Side chains at the interface of a minibinder and a DinB family protein

The target is a DinB family protein from Micrococcales, and the sequence shown may be one domain of it. Its binding site is a mostly helical surface that mixes nonpolar and charged side chains.

Target sequence: MGRVEGSWRQATDRASALPDGAVDVSVEGEWCFSQTLRHLVFATGAWLSRGIQGAEEPFHPLGQPRAGWEDDGVDLAFFASTPPPYEEMPAVRSERLAQVREFLASVDDAGLDEERRHPWSPEYPETVRSCFHVILEEEWEHLRYALRDLDALDDAAAQGR

The starting binder, 63 residues long: RRTYKDLFERMVELLPPKLWLQFYDFLLDNFTDSEIAASDDDDSDEIMEAAFELLDEFVEENR

This is the structural model for those sequences.
């Protein structure tokens, strides 16, 4: 039960226990919790669905690429310009993590070495392995930021009561 | 200094894919939320050393 999905479910439960709107609060200029989930949805679309799998429709409109960036093959107008209802994010996020799990159950060592291209800079070579490595880095980095920000939000809520 | 990016690069070298999410969960079980949050701070060397030791331990347990 101590899975990546389990850790994010616990973080999501913490966010839901805070006062309404807390998931939209930026701490120290960082992405809010909602934006973090949107970015992880985007990152899985980029690195698993497009980079590894070559899917025709790799992205979800609730994803969020990095602000201010336009790149080859990513149309920023595709993504929601305003925060979606937060309640939609956990299900979309969980579906994307399930796709990662299914991929890991099916891939072998030879499959990991297959050549791929960077999902929005196709002149840069990748492998299945290197695309998946990025997914893990995104998951850890953003979990780390989310936990720090939730701690700050918990402290603010306790003081404001 | 070594980072969580170096850690995961090492993990994918040492473990088959079916164990990658299990190692991720093993890390999360061995650190508090505050330790995870601090894992890339200036004074995170002890946390990262522990994380690399946990990787070695996990690899040995799953031989």
């Amino acid at each position: 039960m101590g899975r990546v999905e389990g850790s994010w479910r616990q973080a999501t439960d913490r966010a839901s226990a805070l006062p309404d709107g807390a998931v939209d609060v930026s701490v120290e200029g960082e992405w809010c919790f909602s934006q973090t989930l949107r970015h992880l949805v985007f990152a899985t679309g980029a690195w698993l669905s497009r980079g590894i799998q070559g899917a025709e429709e790799p992205f979800h409109p609730l994803g969020q690429p990095r602000a201010g960036w336009e790149d080859d093959g990513v149309d920023l107008a595709f993504f929601a310009s305003t925060p979606p209802p937060y309640e939609e994010m956990p299900a979309v996020r969980s579906e994307r993590l399930a796709q990662v799990r299914e991929f890991l159950a099916s891939v072998d060592d030879a499959g990991l070495d297959e050549e791929r291209r960077h999902p929005w800079s196709p002149e840069y070579p990748e492998t299945v392995r290197s695309c998946f490595h990025v997914i893990l880095e995104e998951e850890w980095e953003h979990l780390r930021y989310a936990l720090r920000d939730l701690d700050a939000l918990d402290d603010a809520a306790a003081q404001g009561r | 200094r070594r980072t969580y990016k170096d850690l995961f690069e090492r993990m994918v070298e040492l473990l088959p894919p079916k164990l990658w999410l299990q190692f991720y969960d093993f890390l999360l079980d061995n650190f508090t939320d505050s330790e995870i949050a601090a894992s890339d701070d200036d004074d995170s060397d002890e946390i990262m050393e522990a994380a690399f030791e946990l990787l070695d331990e996990f690899v040995e347990e799953n031989r």

Binder helix 1 lies near target H133, E137 and E141, helix 2 near target V4, L104 and L112, and helix 3 near target R144 and L147. All three meet target W140. The structures here are computed rather than measured, so every effect on binding is a prediction. Each round edits the current lead, the best design so far, and is compared with it.

Round 1 makes D33T in binder helix 3, and predicted affinity stays about the same. The aspartate forms a salt bridge with target R14 and rests against target L147. Threonine keeps only the L147 contact, while binder Y4 and I36 gain contacts with target R144. The salt bridge appears replaceable, and the starting design remains the current lead.

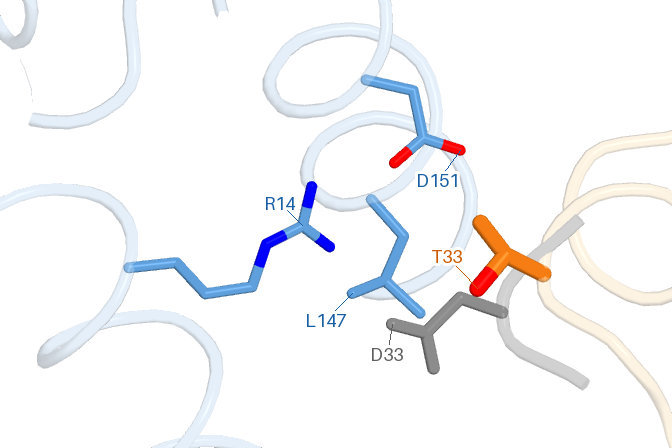
D33T beside target R14, L147 and D151, with the old side chain gray, the new one orange and target residues blue. Dashes in these pictures mark polar contacts in a single prediction; the text goes by what most predictions agree on, which may be fewer bonds.

Round 2 tries Y4Q in helix 1, leaving the modelled interaction essentially unchanged. Glutamine still lies against target W140 but lacks the tyrosine's hydrogen bond to target E141, suggesting that this bond adds little. The edit is not kept.

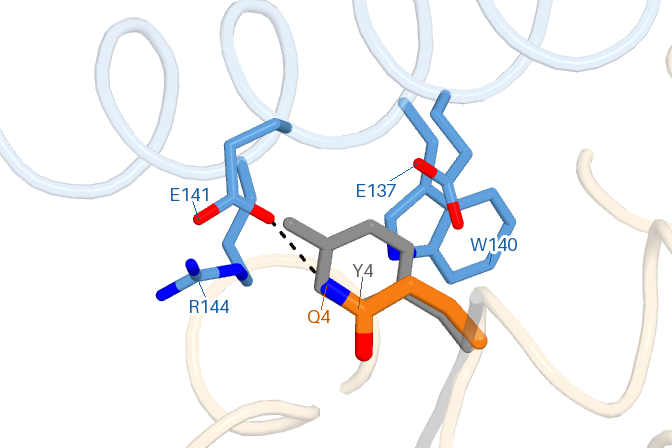
Y4Q with target E137, W140, E141 and R144.

In round 3, I36E in helix 3 is computed to be unfavorable. Isoleucine nestles among target W140, R144 and L147. The variant has no reliable modelled placement, so its contacts are unknown, but a charged carboxylate plausibly pays a price for shedding water among these ring and hydrocarbon surfaces. Binder I36 stays.

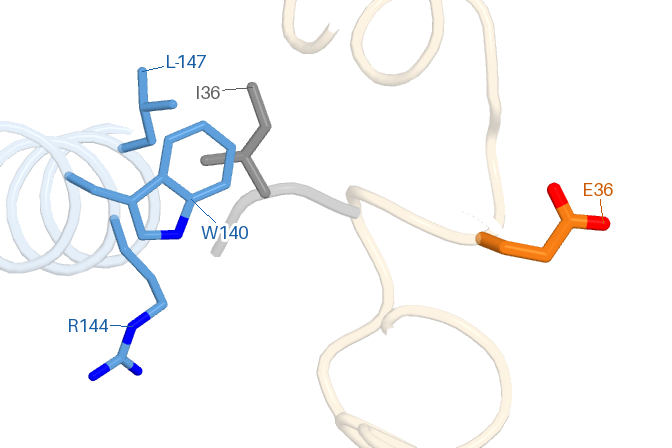
I36E laid onto the earlier design's pose, with target W140, R144 and L147.

Round 4 brings M11K to helix 1, and predicted affinity falls. Methionine only grazes target L136, and the lysine variant cannot be placed with confidence. So faint a contact does not explain the loss, though a new charge might disturb the binder's own packing. Methionine is retained.

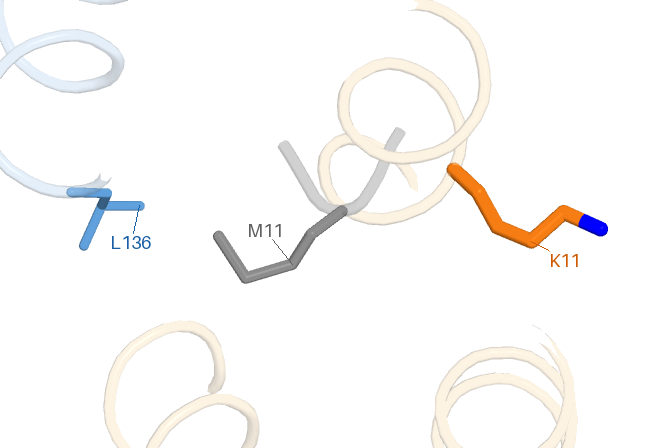
M11K laid onto the earlier design's pose, near target L136.

Round 5 combines Y4F, P17E and D33H, and the variant is predicted to bind about as well as the current lead. Phenylalanine gives up the hydrogen bond to target E141 and touches target W140 and R144. Glutamate, in helix 2, trades proline's contact with target V107 for a salt bridge to target R129. Histidine loses the pairing with target R14 but reaches target S7 and Q10. Gains and losses may cancel, and none of the edits is carried forward.

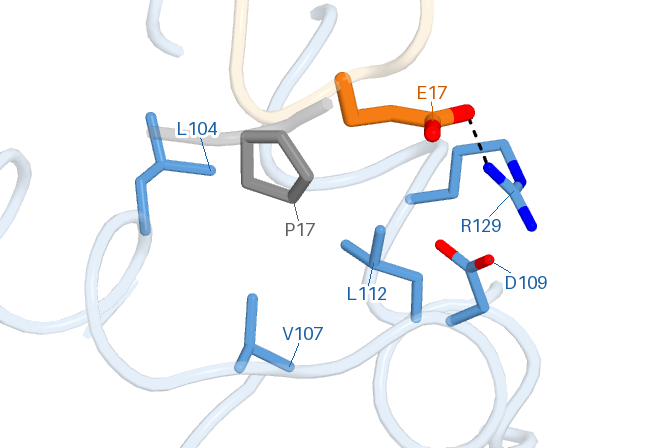
P17E among target L104, V107, D109, L112 and R129.

With D40W in round 6, predicted affinity holds steady. This binder loop aspartate forms a salt bridge with target R144, whereas tryptophan leans on target W140 and R144. Added packing seems to make up for the lost charge pair without surpassing it, and the current lead stands.

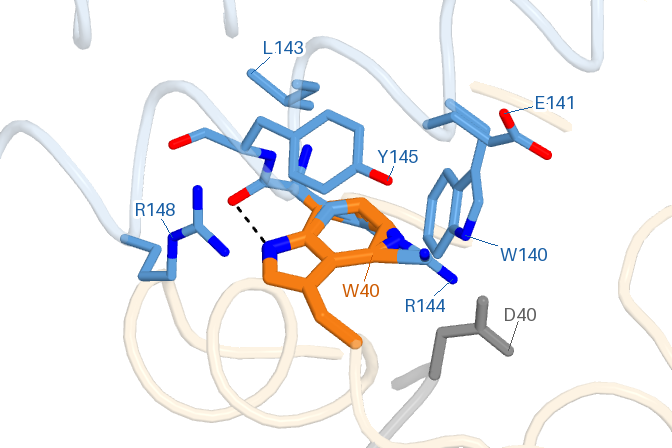
D40W and its target surroundings, including W140, E141 and R144.

Round 7 changes helix 3 with D33V, A37E and S39Y, a set computed to be roughly neutral. Valine drops the salt bridge to target R14, and tyrosine drops serine's hydrogen bond to target W140. Glutamate keeps alanine's contacts with target L147 and R148 and extends to target D151, whose negative charge it shares. New contacts from binder Y4 and I36 to target R144 may offset these apparent costs. The set is left behind.

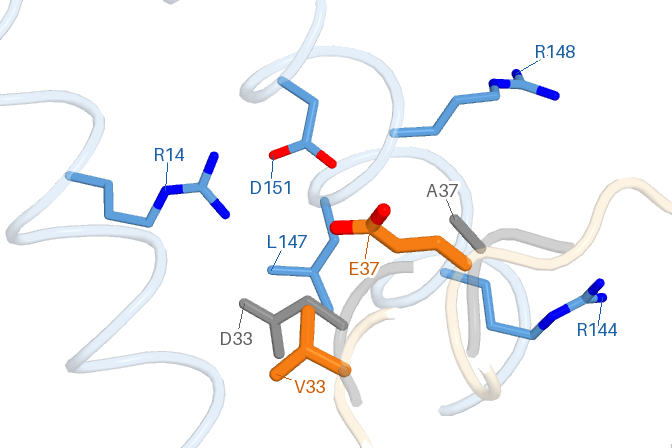
A37E and D33V with target R14, R144, L147, R148 and D151.

Round 8 makes P17V in helix 2, and predicted affinity rises. Proline touches target V107 and L112; valine keeps both and adds target L104. Nearby, binder W20 shifts from target L104 to L136. A small branched hydrocarbon probably suits this nonpolar patch, and replacing proline may also let the backbone adjust. P17V enters the current lead.

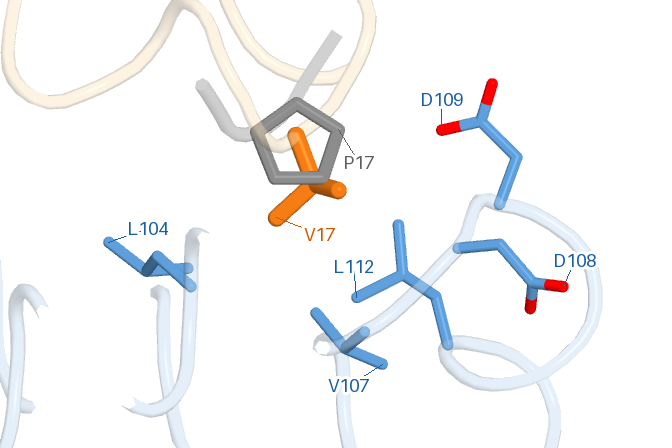
P17V beside target L104, V107, D108, D109 and L112.

Round 9 tries V12R in helix 1, and the modelled interaction gets much stronger. Valine sits against target H133, while arginine only brushes target E137, which hardly explains so large a gain. Positive charge near that glutamate may help, as may changes elsewhere: binder W20 meets target H133, binder S34 hydrogen bonds to target D151, and binder D33 recovers a salt bridge with target R14 that lapses in round 8. V12R is carried forward.

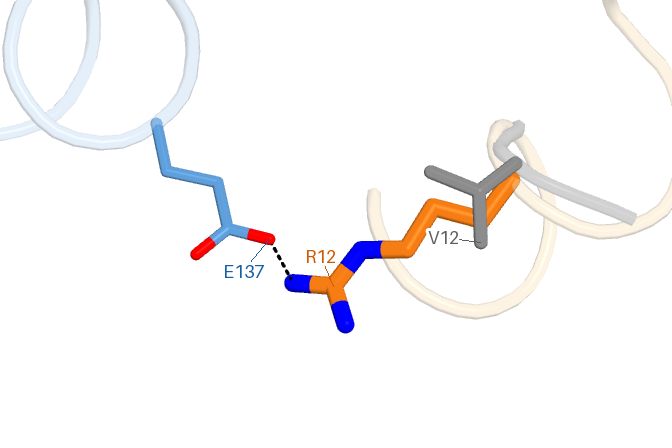
V12R near target E137, with the old binder laid onto the new pose.

In round 10, Y4M is computed to be strongly unfavorable. Tyrosine now spans target W140 and R144, but methionine reaches only W140. Farther away, hydrogen bonds from binder S34 to target D151 and from the backbone of binder A38 to target R144 disappear. Since glutamine is tolerated here in round 2, the cost may reflect this wider rearrangement more than a need for a ring. The edit is set aside.

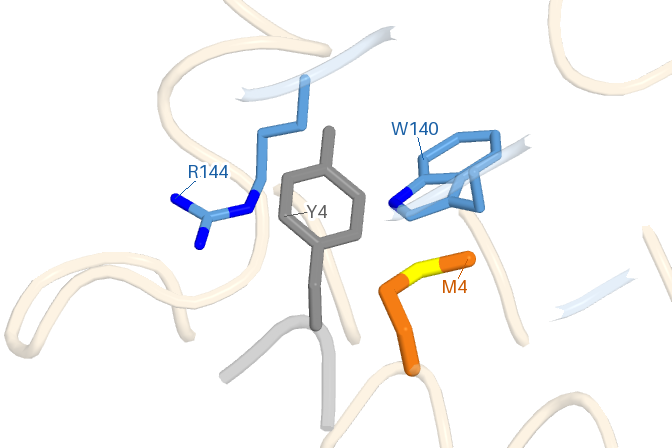
Y4M with target W140 and R144.

Round 11 introduces L28I in helix 2, and predicted affinity decreases. Leucine contacts target R3, V4, W140 and L143, and isoleucine keeps all but L143. These side chains are isomers, so shape is the likely issue: isoleucine branches closer to the backbone and puts less bulk at its tip. Leucine stays.

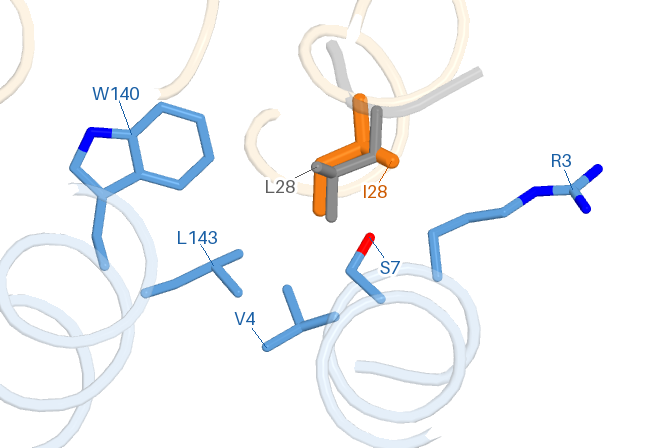
L28I among target R3, V4, S7, W140 and L143.

Round 12 tests V17Y, which is predicted to bind worse. In the current lead, valine sits against target L112, F132 and H133. Tyrosine keeps L112 but turns toward target V107, D108 and D109, hydrogen bonding to the V107 backbone. The bond from binder S34 to target D151 is also lost. The ring may be too large for valine's niche, and valine is retained.

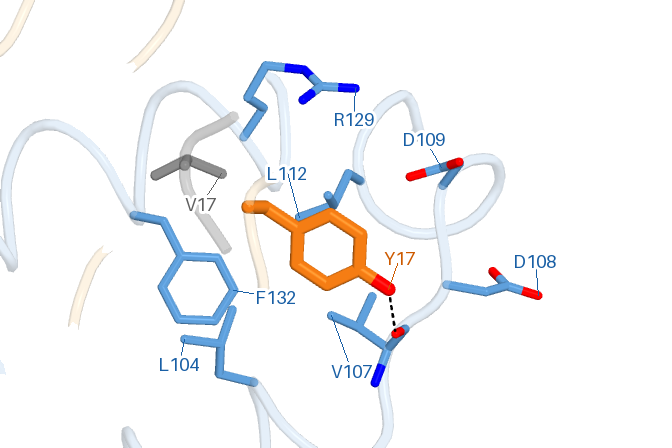
V17Y with target residues including V107, D108, D109, L112 and F132.

Round 13 makes S34E in helix 3, and predicted affinity falls sharply. Serine hydrogen bonds to target D151, whereas glutamate finds no lasting partner, and the salt bridge from binder D33 to target R14 goes too. A hydroxyl can donate a hydrogen bond to aspartate, while another carboxylate is probably repelled. The current lead keeps serine.

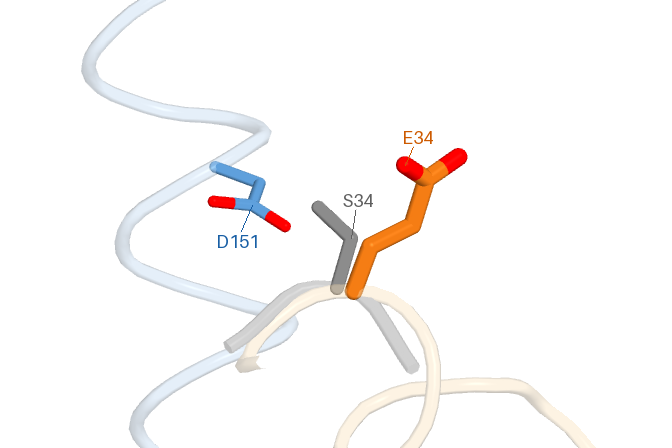
S34E near target D151.

Round 14 joins V17Y, Y24L and L28Y in helix 2, and the modelled interaction gets much weaker. Binder Y24 ordinarily lies against target V4, L136 and W140 and hydrogen bonds to the L136 backbone, which a leucine side chain cannot do. The other edits put large rings where smaller hydrocarbons fit. No dependable arrangement emerges for this variant, so crowding is only a possibility, and the loss cannot be assigned to one edit. All are discarded.

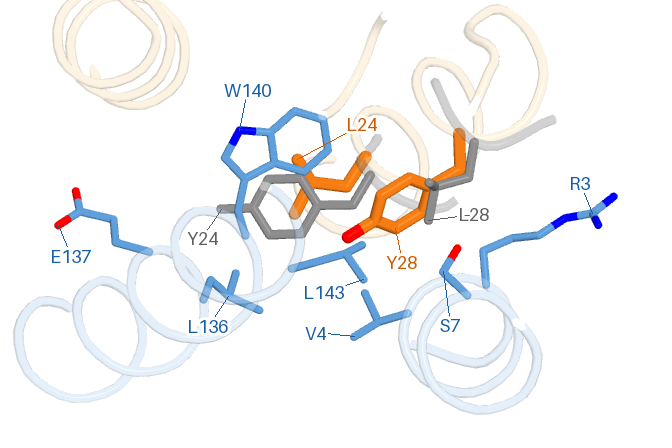
L28Y and Y24L with target residues including R3, V4, L136, W140 and L143.

In round 15, D33Q makes no appreciable difference to predicted affinity. Glutamine replaces the salt bridge to target R14 with hydrogen bonds to target Q10, R14 and the S7 backbone, while staying on target L147. Binder S34 loses its bond to target D151. Extra hydrogen bonds need not bring a net gain, since each competes with water. The current lead is unchanged.

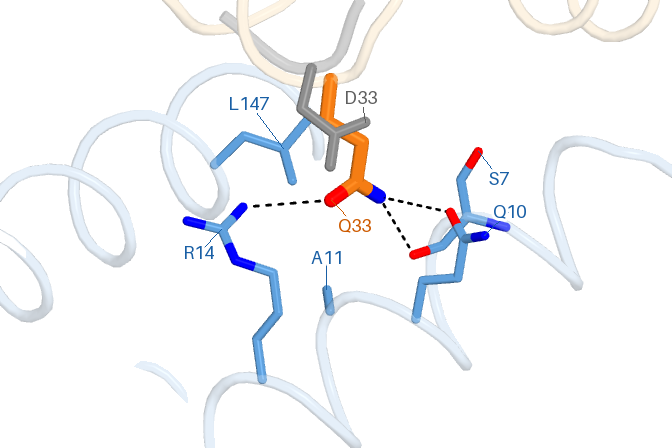
D33Q beside target S7, Q10, A11, R14 and L147.

Round 16 tries D29E in helix 2, and the modelled interaction is about as strong as before. Aspartate forms a salt bridge with target R3, while the longer glutamate simply rests against it. The exact pairing seems to matter little, and aspartate stays.

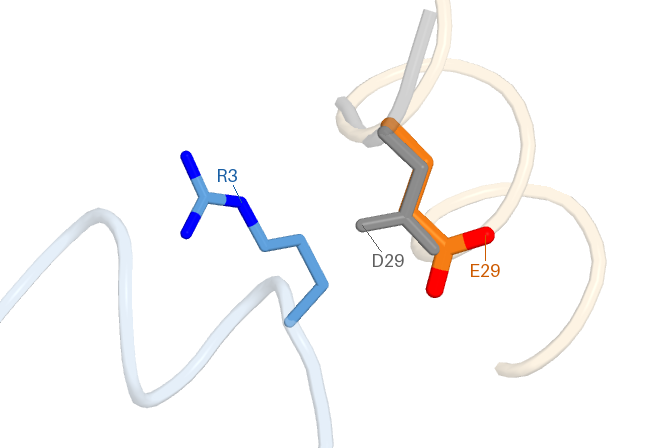
D29E with target R3.

Round 17 makes S39M in helix 3, and predicted affinity increases. Both side chains merely skim target R144, so the direct contacts do not explain the gain. Elsewhere, binder Y4 gains a hydrogen bond to target W140, binder F8 meets target E141, and binder K18 meets target L104, while salt bridges to target R14 and R101 lapse. The binder may be settling differently on the site. S39M joins the current lead.

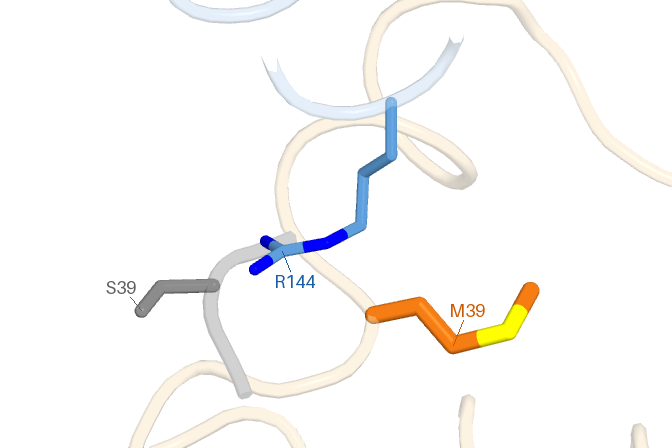
S39M near target R144, with the old binder laid onto the new pose.

With W20V in round 18, the modelled interaction gets weaker. This helix 2 tryptophan covers target H133, L136 and E137, but valine reaches only L136. The smaller contact surface is the likely cost, and the variant is not adopted.

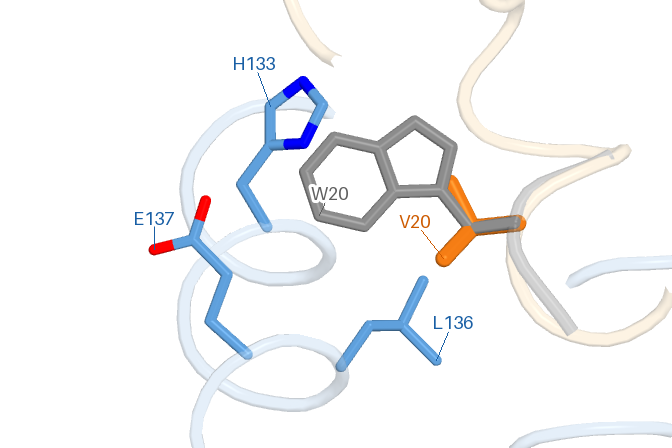
W20V with target H133, L136 and E137.

Round 19 combines Y4M, W20V and D33Q, and the result is predicted to bind better. Methionine lies against target W140 and E141, where tyrosine meets W140 and R144. Valine again touches only target L136, and glutamine adds a hydrogen bond to target Q10. Binder M39 now settles against target W140 and R144, and binder K18 reaches target V107. Singly, Y4M and W20V are computed to be unfavorable and D33Q neutral, although Y4M and D33Q are tested before S39M is present. Perhaps binder M39 covers surface the tyrosine vacates, but no single edit can take the credit. All three are kept.

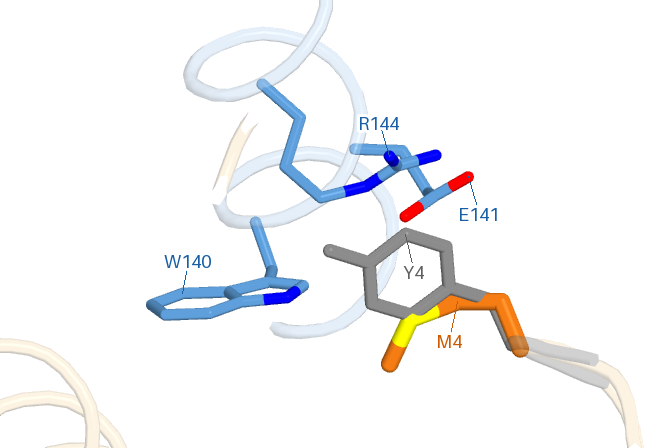
Y4M with target W140, E141 and R144.

The best design overall is the round 19 variant, carrying Y4M, V12R, P17V, W20V, D33Q and S39M. It is predicted to bind far better than the start, and its interface is modelled with confidence.

Its sequence: RRTMKDLFERMRELLPVKLVLQFYDFLLDNFTQSEIAAMDDDDSDEIMEAAFELLDEFVEENR

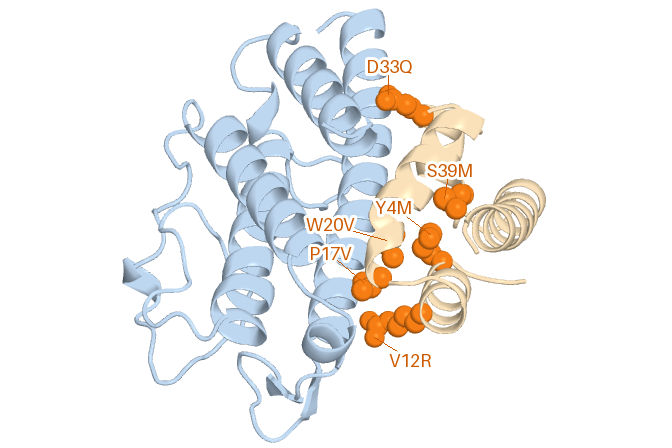
The whole final complex, with the target pale blue, the binder pale orange and side chains that differ from the start as orange spheres.

For this target, the predictions favor a largely nonpolar collar around target W140, supplied by binder M4, F8, Y24, L27, L28, I36 and M39. Within it, they prefer leucine to isoleucine at 28, isoleucine to glutamate at 36, and methionine to serine at 39. Beyond it, they favor a compact valine at binder 17 near target L112, a small hydrogen bond donor at binder 34 facing target D151, and arginine at binder 12, which forms a salt bridge with target E137 in the final model. Binder position 33 accepts varied side chains, and 29 and 40 tolerate the replacements tried.

The predictions argue against glutamate at binder 34 or 36, lysine at 11 and tyrosine at 17. They favor methionine at binder 4 and valine at 20 only together, alongside binder Q33 and M39; outside that combination, tyrosine and tryptophan, respectively, are the safer predicted choices.